# Nanobody edits against tRNA 2-thiouridine synthesizing protein E

Target, from Paucidesulfovibrio: MATVEFNGKSFEVDEDGFLQSFDGWNPDWVEYVKEQEGIAEITDDHQKVIEFLQDYYKKNGIAPMVRILSKVTGFKLKQIYELFPSGPGKGACKMAGLPKPTGCV

Starting nanobody, numbered sequentially: QVQLQESGGGLVQAGGSLRLTCALSERPRYINVLGWFRQPPGKEREFVASLRVYLGIEHYTDSVKGRFTISRDNAENTLYLQMNSLKTEDTAVYYCAASWLAGTRTVSEYNYWGQGTQVTVSS

The predicted pose of the binder on its target:
């Protein structure tokens, strides 16, 4: 298991850089992943995606499929890649603090 | 660090209305949930309502459904609670709260709290 240090915070991550536990998520995790993704600014659109992913995960225990993410947020897959360069799984779900997904490709 | 300040409380007769305001010192980074709680005399602080900031989803405790409305003004960093058809059992100190985690209806899940504003409903 690996540890990431960022802004004086320690985050435990898996081999692919995902948080080991959602309970370890805080705003500095968003800043860390923002830097890893090369995102200049976290906008309201980014936060809408993060809010939905976290809400869905807390209710269902798994990440949503991309079709569900797109339907609820109104963002098509192309728009999700524009917001999160590594896509819905390695980008958005990672930033939201979800574990490595099986459903968010 | 975001700071929350409630206002708009006071004395009102049963059947009346009040609108509570919660001023946030800045637009909170990565806040997903805004909420209202209340503490009736001699009781524990209890959930009243919450708002998903970006999805716009509202949740209410059963006793206030249809009477209370949570809303916000993003441009002014302000959360509101419109309270209509007030009952004496609505008497409490009302608190606004914010959380960076989704899906919160319990006190322990909120990260930031206001100081509270007293609402007194007389018969």
């Amino acid at each position: 298991m690996a540890t990431v240090e960022f802004n004086g915070k320690s985050f435990e991550v898996d081999e692919d850089g995902f948080l080991q536990s959602f309970d370890g998520w805080n705003p500095d995790w968003v800043e860390y992943v923002k830097e890893q993704e090369g995102i200049a600014e976290i906008t309201d659109d980014h936060q809408k995606v993060i809010e939905f992913l976290q809400d869905y995960y807390k209710k269902n225990g798994i990440a949503p499929m991309v079709r569900i993410l797109s339907k609820v947020t109104g963002f098509k897959l192309k728009q999700i890649y524009e917001l999160f360069p590594s896509g819905p799984g390695k980008g958005a779900c990672k930033m939201a603090g979800l574990p490595k997904p099986t459903g968010c490709v | 660090q975001v700071q929350l300040q409630e206002s708009g409380g006071g004395l009102v007769q049963a059947g009346g209305s009040l609108r509570l305001t919660c001023a946030l010192s800045e637009r909170p980074r990565y806040i997903n949930v805004l909420g209202w709680f209340r503490q009736p005399p001699g009781k524990e602080r209890e959930f009243v309502a919450s708002l998903r900031v970006y999805l716009g989803i509202e949740h209410y405790t059963d006793s206030v459904k249809g009477r209370f409305t949570i809303s916000r003004d993003n441009a002014e960093n302000t959360l509101y609670l419109q309270m209509n058809s007030l009952k004496t059992e609505d008497t409490a100190v009302y608190y606004c709260a914010a959380s960076w985690l989704a899906g919160t209806r319990t006190v322990s899940e909120y990260n930031y709290w206001g100081q509270g504003t007293q609402v007194t409903v007389s018969s």

All structures and binding effects here are computed, and however plausible, none has been measured.

## CDR2 and the outlying charges

Q: The baseline is the best design so far, initially the starting nanobody. What do the edits L55I and E109D do to it?

A: Predicted binding is weaker. In CDR2, I55 trades contact with target K48 for target D55. In CDR3, the shorter D109 loses the salt bridge to target K58.

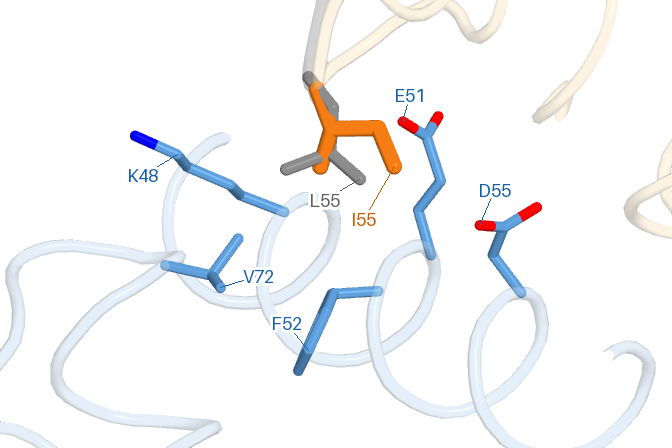
L55I near target K48, E51, F52 and D55, with the old side chain gray, the new one orange and target residues blue. Only one of the repeated predictions is pictured each time, with dashes for its possible hydrogen bonds; some don't hold up in repeat predictions, and the text doesn't count them.

Q: How does a variant with R52P and L55Y, both in CDR2, compare?

A: It is expected to be a weaker binder. Proline gives up the salt bridge to target D55, and tyrosine leaves target K48 for V72. Hydrogen bonds to target Q54 and K58 also disappear.

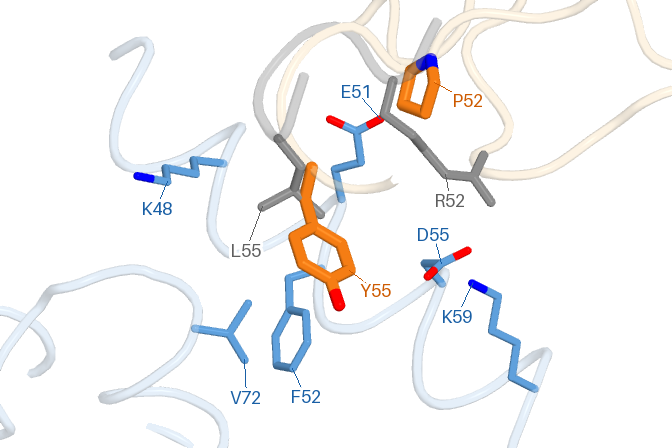
R52P and L55Y near target E51, F52, D55 and V72.

Q: What about R52N with L55R?

A: Predicted binding is weaker. The salt bridge to target D55 moves from binder position 52 to 55, but R55 lacks leucine's packing against target K48. Relocating the charge apparently does not compensate.

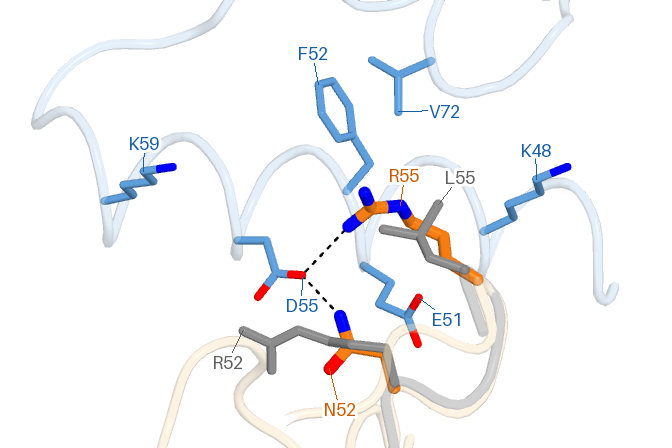
R52N and L55R near target K48, E51 and D55.

Q: What happens with R27Y and R29T in CDR1?

A: The variant is expected to bind more weakly. Salt bridges to target D44 and E31 vanish, and binder Y30 loses its hold on target V30 and E31. T29 offers only a backbone hydrogen bond to target Q47.

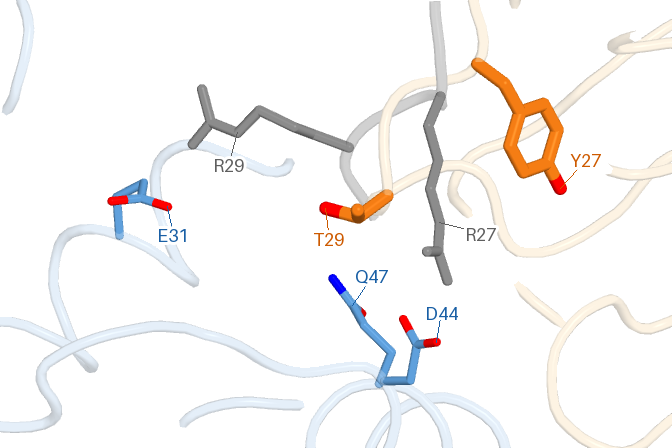
R27Y and R29T near target E31, D44 and Q47.

Q: And I31W in CDR1 with E109A?

A: Predicted binding is weaker. Tryptophan, like isoleucine, only grazes target Q47, while alanine cannot pair with target K58. Binder W100 also slips off target N26.

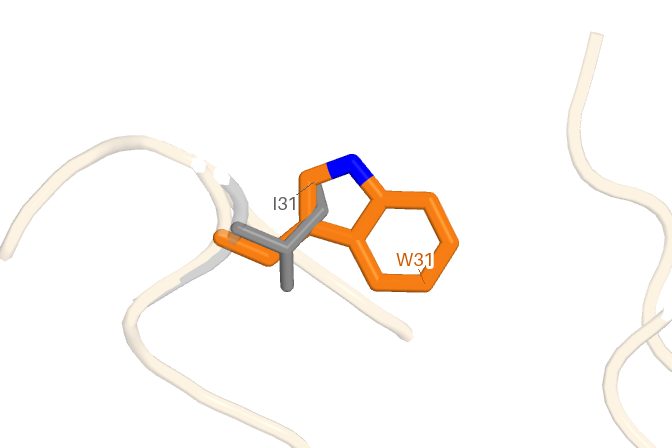
I31W, with no target residue close enough to draw.

## The E51 helix and the W25 patch

Q: What does R52Y do alone?

A: This variant is expected to be a stronger binder and becomes the baseline. Tyrosine keeps the packing on target E51 and replaces the salt bridge to target D55 with packing and a hydrogen bond. A ring with a hydroxyl seems to suit this spot, even though binder A102 loses its bond to target K58.

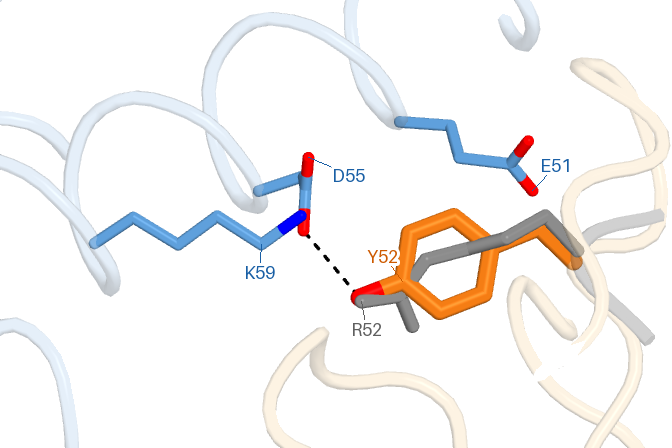
R52Y near target E51 and D55.

Q: How does N32D in CDR1 fare with Y54G in CDR2?

A: Predicted binding is far weaker, and the model finds no reliable placement, so the new contacts are unknown. Glycine removes a ring that lay along target D44, Q47, K48 and E51, while aspartate may be repelled by target E51.

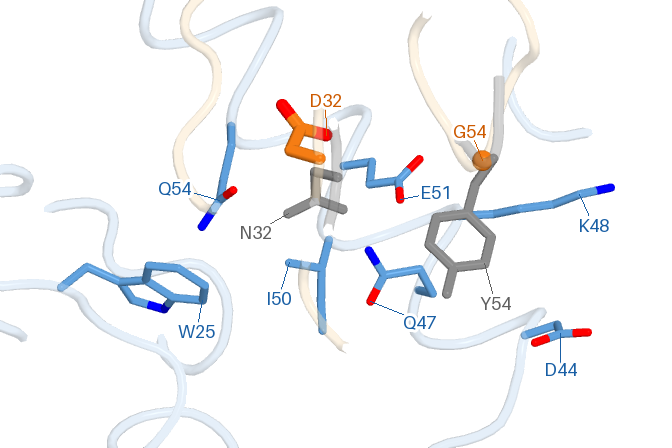
N32D and Y54G near target D44, Q47, K48 and E51.

Q: What follows from Y54W with L101Y in CDR3?

A: A weaker binder is expected. W54 covers the same residues as tyrosine but loses the hydrogen bond to target Q47. Y101 stays against target F22 and W25, and its added bond to the latter's backbone is evidently not enough.

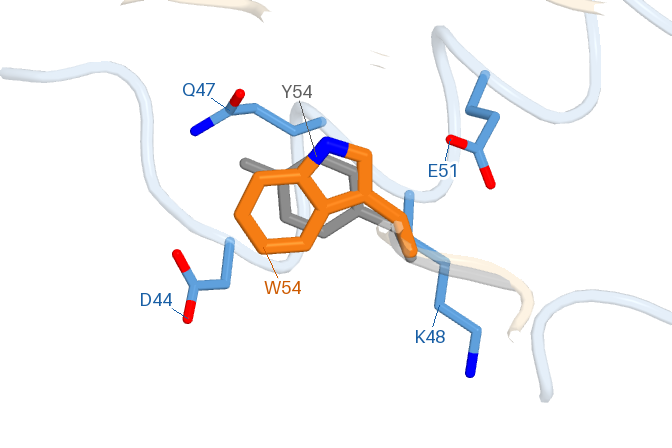
Y54W near target D44, Q47, K48 and E51.

Q: What about W100F and L101M in CDR3?

A: Predicted binding is stronger, and both edits join the baseline. F100 keeps target W25 and P27 but drops N26, while M101 touches target F22 and W25 as leucine did. These nonpolar side chains may fit the ring-rich patch better, though the contacts do not explain the gain.

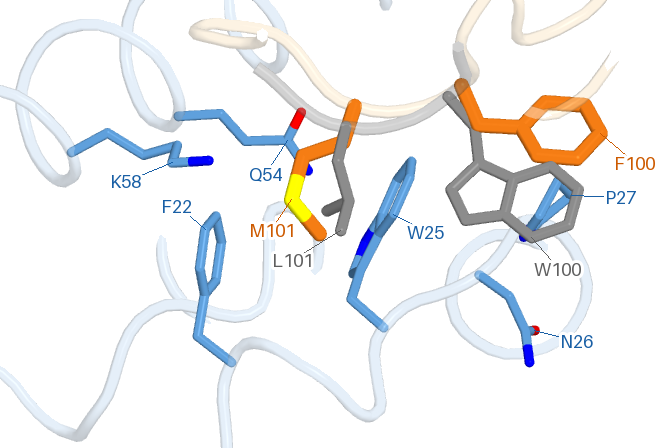
W100F and L101M near target F22, W25, N26 and P27.

Q: How do L55T and A102T, in CDR2 and CDR3, compare?

A: The variant is expected to be a far weaker binder. T55 adds a hydrogen bond to target E51 but forfeits leucine's packing on target K48, E51 and F52. T102 bonds to target D55 and K58 instead of Q54, and binder G103 loses its bond to target K58. Polar contacts seem a poor substitute for that packing.

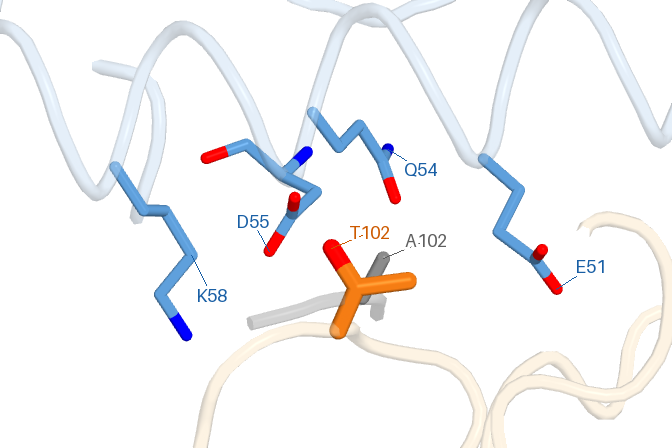
A102T near target E51, Q54, D55 and K58.

Q: What do Y54K and A102V do?

A: Predicted binding is far weaker, despite a salt bridge from K54 to target D44. Binder Y30 loses target Q47, and V102, like threonine, replaces binder G103 in bonding to target K58. Losing the ring or crowding CDR3 could be responsible.

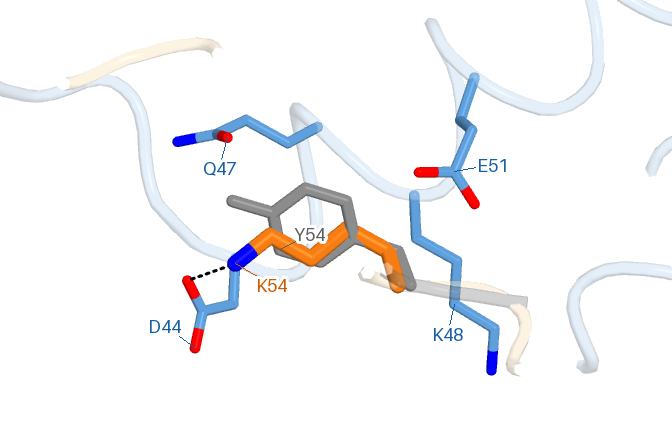
Y54K near target D44, Q47, K48 and E51.

Q: And Y52L with L55Y?

A: A weaker binder is expected. L52 retains the packing but cannot hydrogen bond to target D55. Y55 keeps leucine's contacts and adds target T73, while binder E109 approaches the similarly charged target D23.

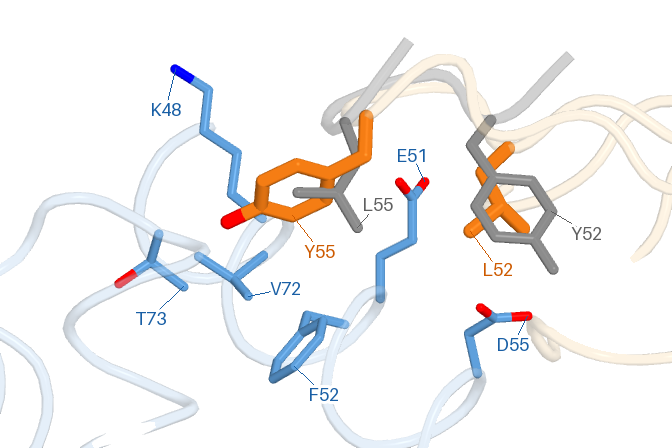
Y52L and L55Y near target F52, D55 and T73.

Q: What comes of Y54T and M101W?

A: Predicted binding is far weaker. T54 hydrogen bonds to target E51 but no longer packs against it or target D44. The bulkier W101 extends to target Q54, and neighboring contacts rearrange. New hydrogen bonds from CDR1 apparently cannot offset these changes.

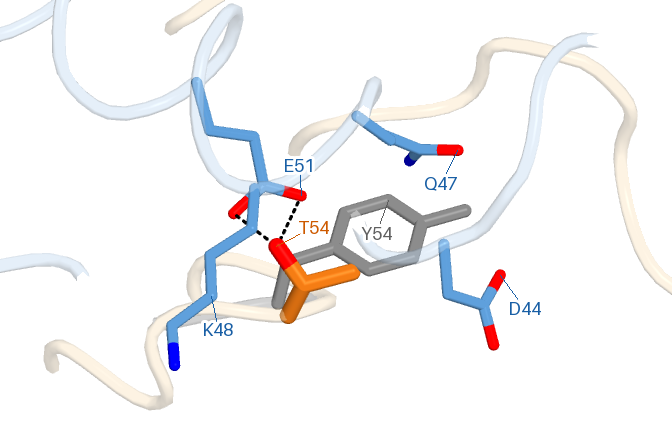
Y54T near target D44, Q47, K48 and E51.

Q: How does L55W with F100M fare?

A: It is expected to be a much weaker binder. W55 bonds to the backbone of target K48 and reaches target T73 but abandons target F52. M100 still touches target W25 and P27, though without a ring to lay against them.

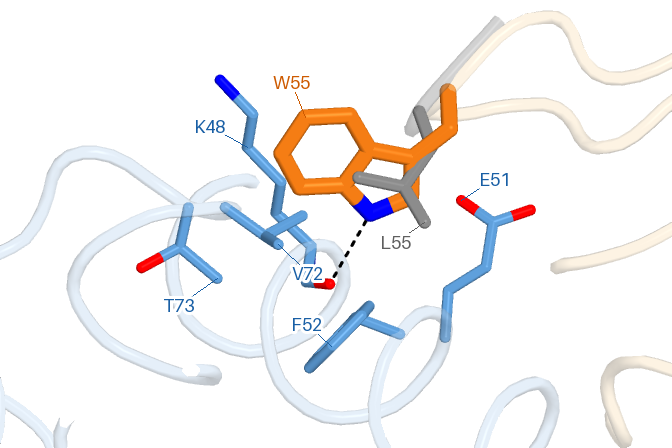
L55W near target K48, F52 and T73.

## Backbone contacts and the interface rim

Q: What about V53A and L55I in CDR2?

A: Predicted binding is weaker. Both positions keep their backbone bonds to target E51, and I55 has leucine's packing partners, so the contacts leave the loss unexplained.

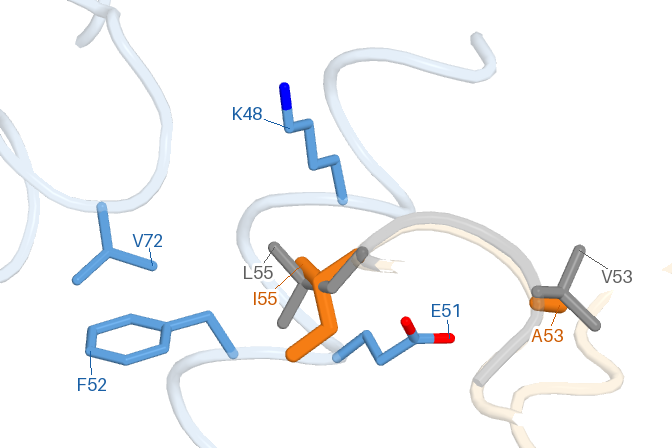
V53A and L55I near target K48, E51 and F52.

Q: What happens with R27S in CDR1 and G56A in CDR2?

A: Predicted binding is about the same, and the baseline stays. Serine loses the salt bridge to target D44, while alanine, like glycine, only brushes target E51. That bridge seems dispensable, so the earlier loss with R27Y and R29T may owe more to binder position 29.

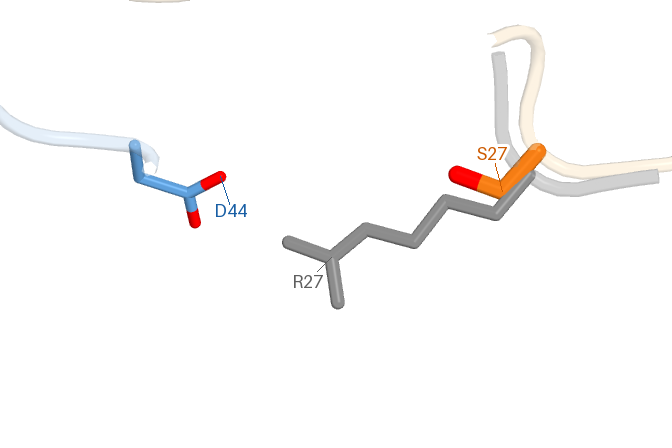
R27S near target D44.

Q: How do V53P and F100Y compare?

A: The variant is expected to bind more weakly. Proline has no backbone NH, and the bond from binder position 53 to target E51 disappears. Y100 keeps phenylalanine's partners, while binder G103 loses its bond to target K58.

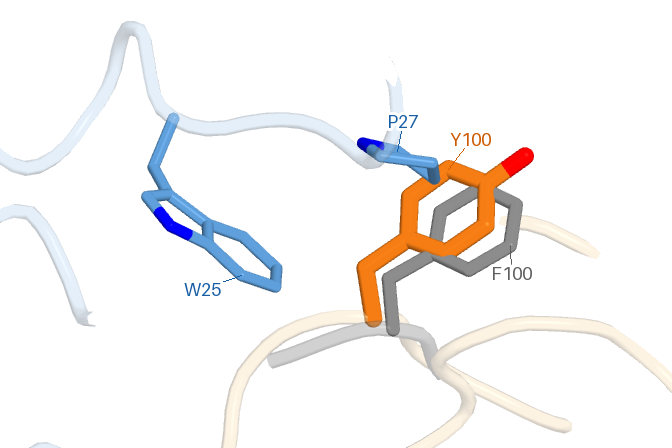
F100Y near target W25 and P27.

Q: What do F100R and G103L do in CDR3?

A: Predicted binding is far weaker. R100 keeps target P27 but loses W25, plausibly because a charged chain suits this patch poorly. L103 rests against target K58 without glycine's backbone hydrogen bond.

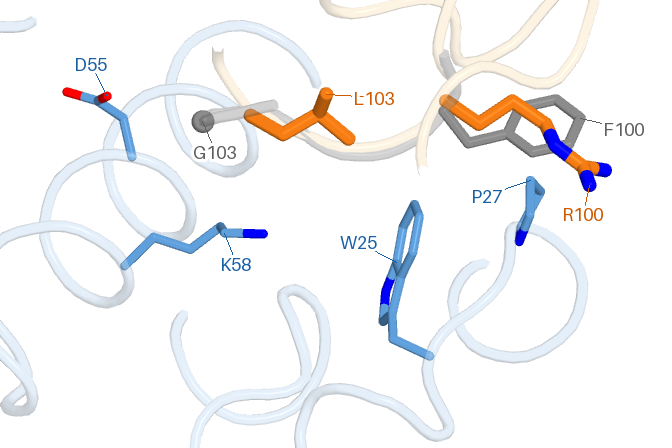
F100R and G103L near target W25, P27 and K58.

Q: And N32L with V33E in CDR1?

A: A stronger binder is expected, and both edits enter the baseline. L32 packs on target E51 as asparagine did, perhaps favoring its nonpolar stem, while binder position 33 still makes no stable contact. The bond to target K58 passes from binder G103 to A102. Neither edit can be credited alone.

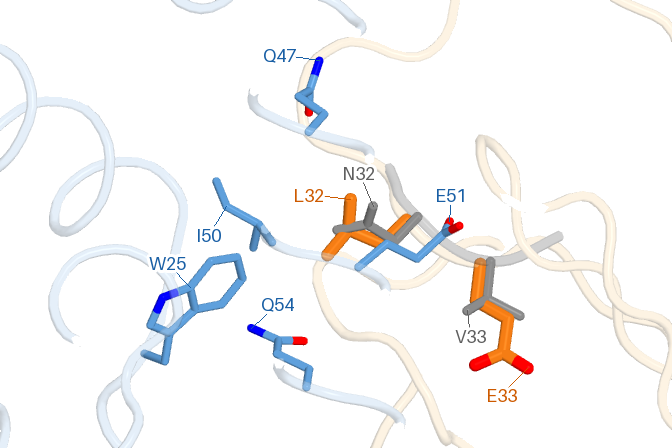
N32L and V33E near target Q47, I50, E51 and Q54.

## What this target wants

The best design carries N32L, V33E, R52Y, W100F and L101M. Its modelled interface is confident, and its predicted binding is far stronger than the starting nanobody's.

Final nanobody: QVQLQESGGGLVQAGGSLRLTCALSERPRYILELGWFRQPPGKEREFVASLYVYLGIEHYTDSVKGRFTISRDNAENTLYLQMNSLKTEDTAVYYCAASFMAGTRTVSEYNYWGQGTQVTVSS

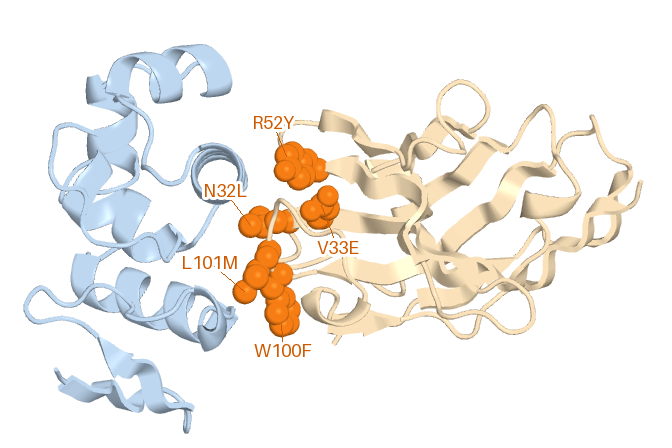
The final complex, with the target pale blue, the binder pale orange and side chains that differ from the start as orange spheres.

The predictions favor an interface centered on target E51, which takes backbone hydrogen bonds from binder positions 53 to 55. They favor binder Y52 for packing and bonding to target D55, Y54 for lying along the target helix from D44 to E51, and L55 for covering target K48 and F52. Every variant replacing binder Y54 or L55 is predicted to be weaker, though each carries a second edit.

In CDR3, the predictions favor nonpolar F100 and M101 against target P27, F22 and W25, then small residues at binder positions 102 and 103, near target Q54 and K58. In CDR1, they favor keeping R29 and Y30 against target E31, and L32 together with E33, while binder R27 appears optional.

They argue against proline at binder position 52 or 53, aspartate or alanine at 109, arginine at 100, and trading close packing for an extra hydrogen bond or salt bridge.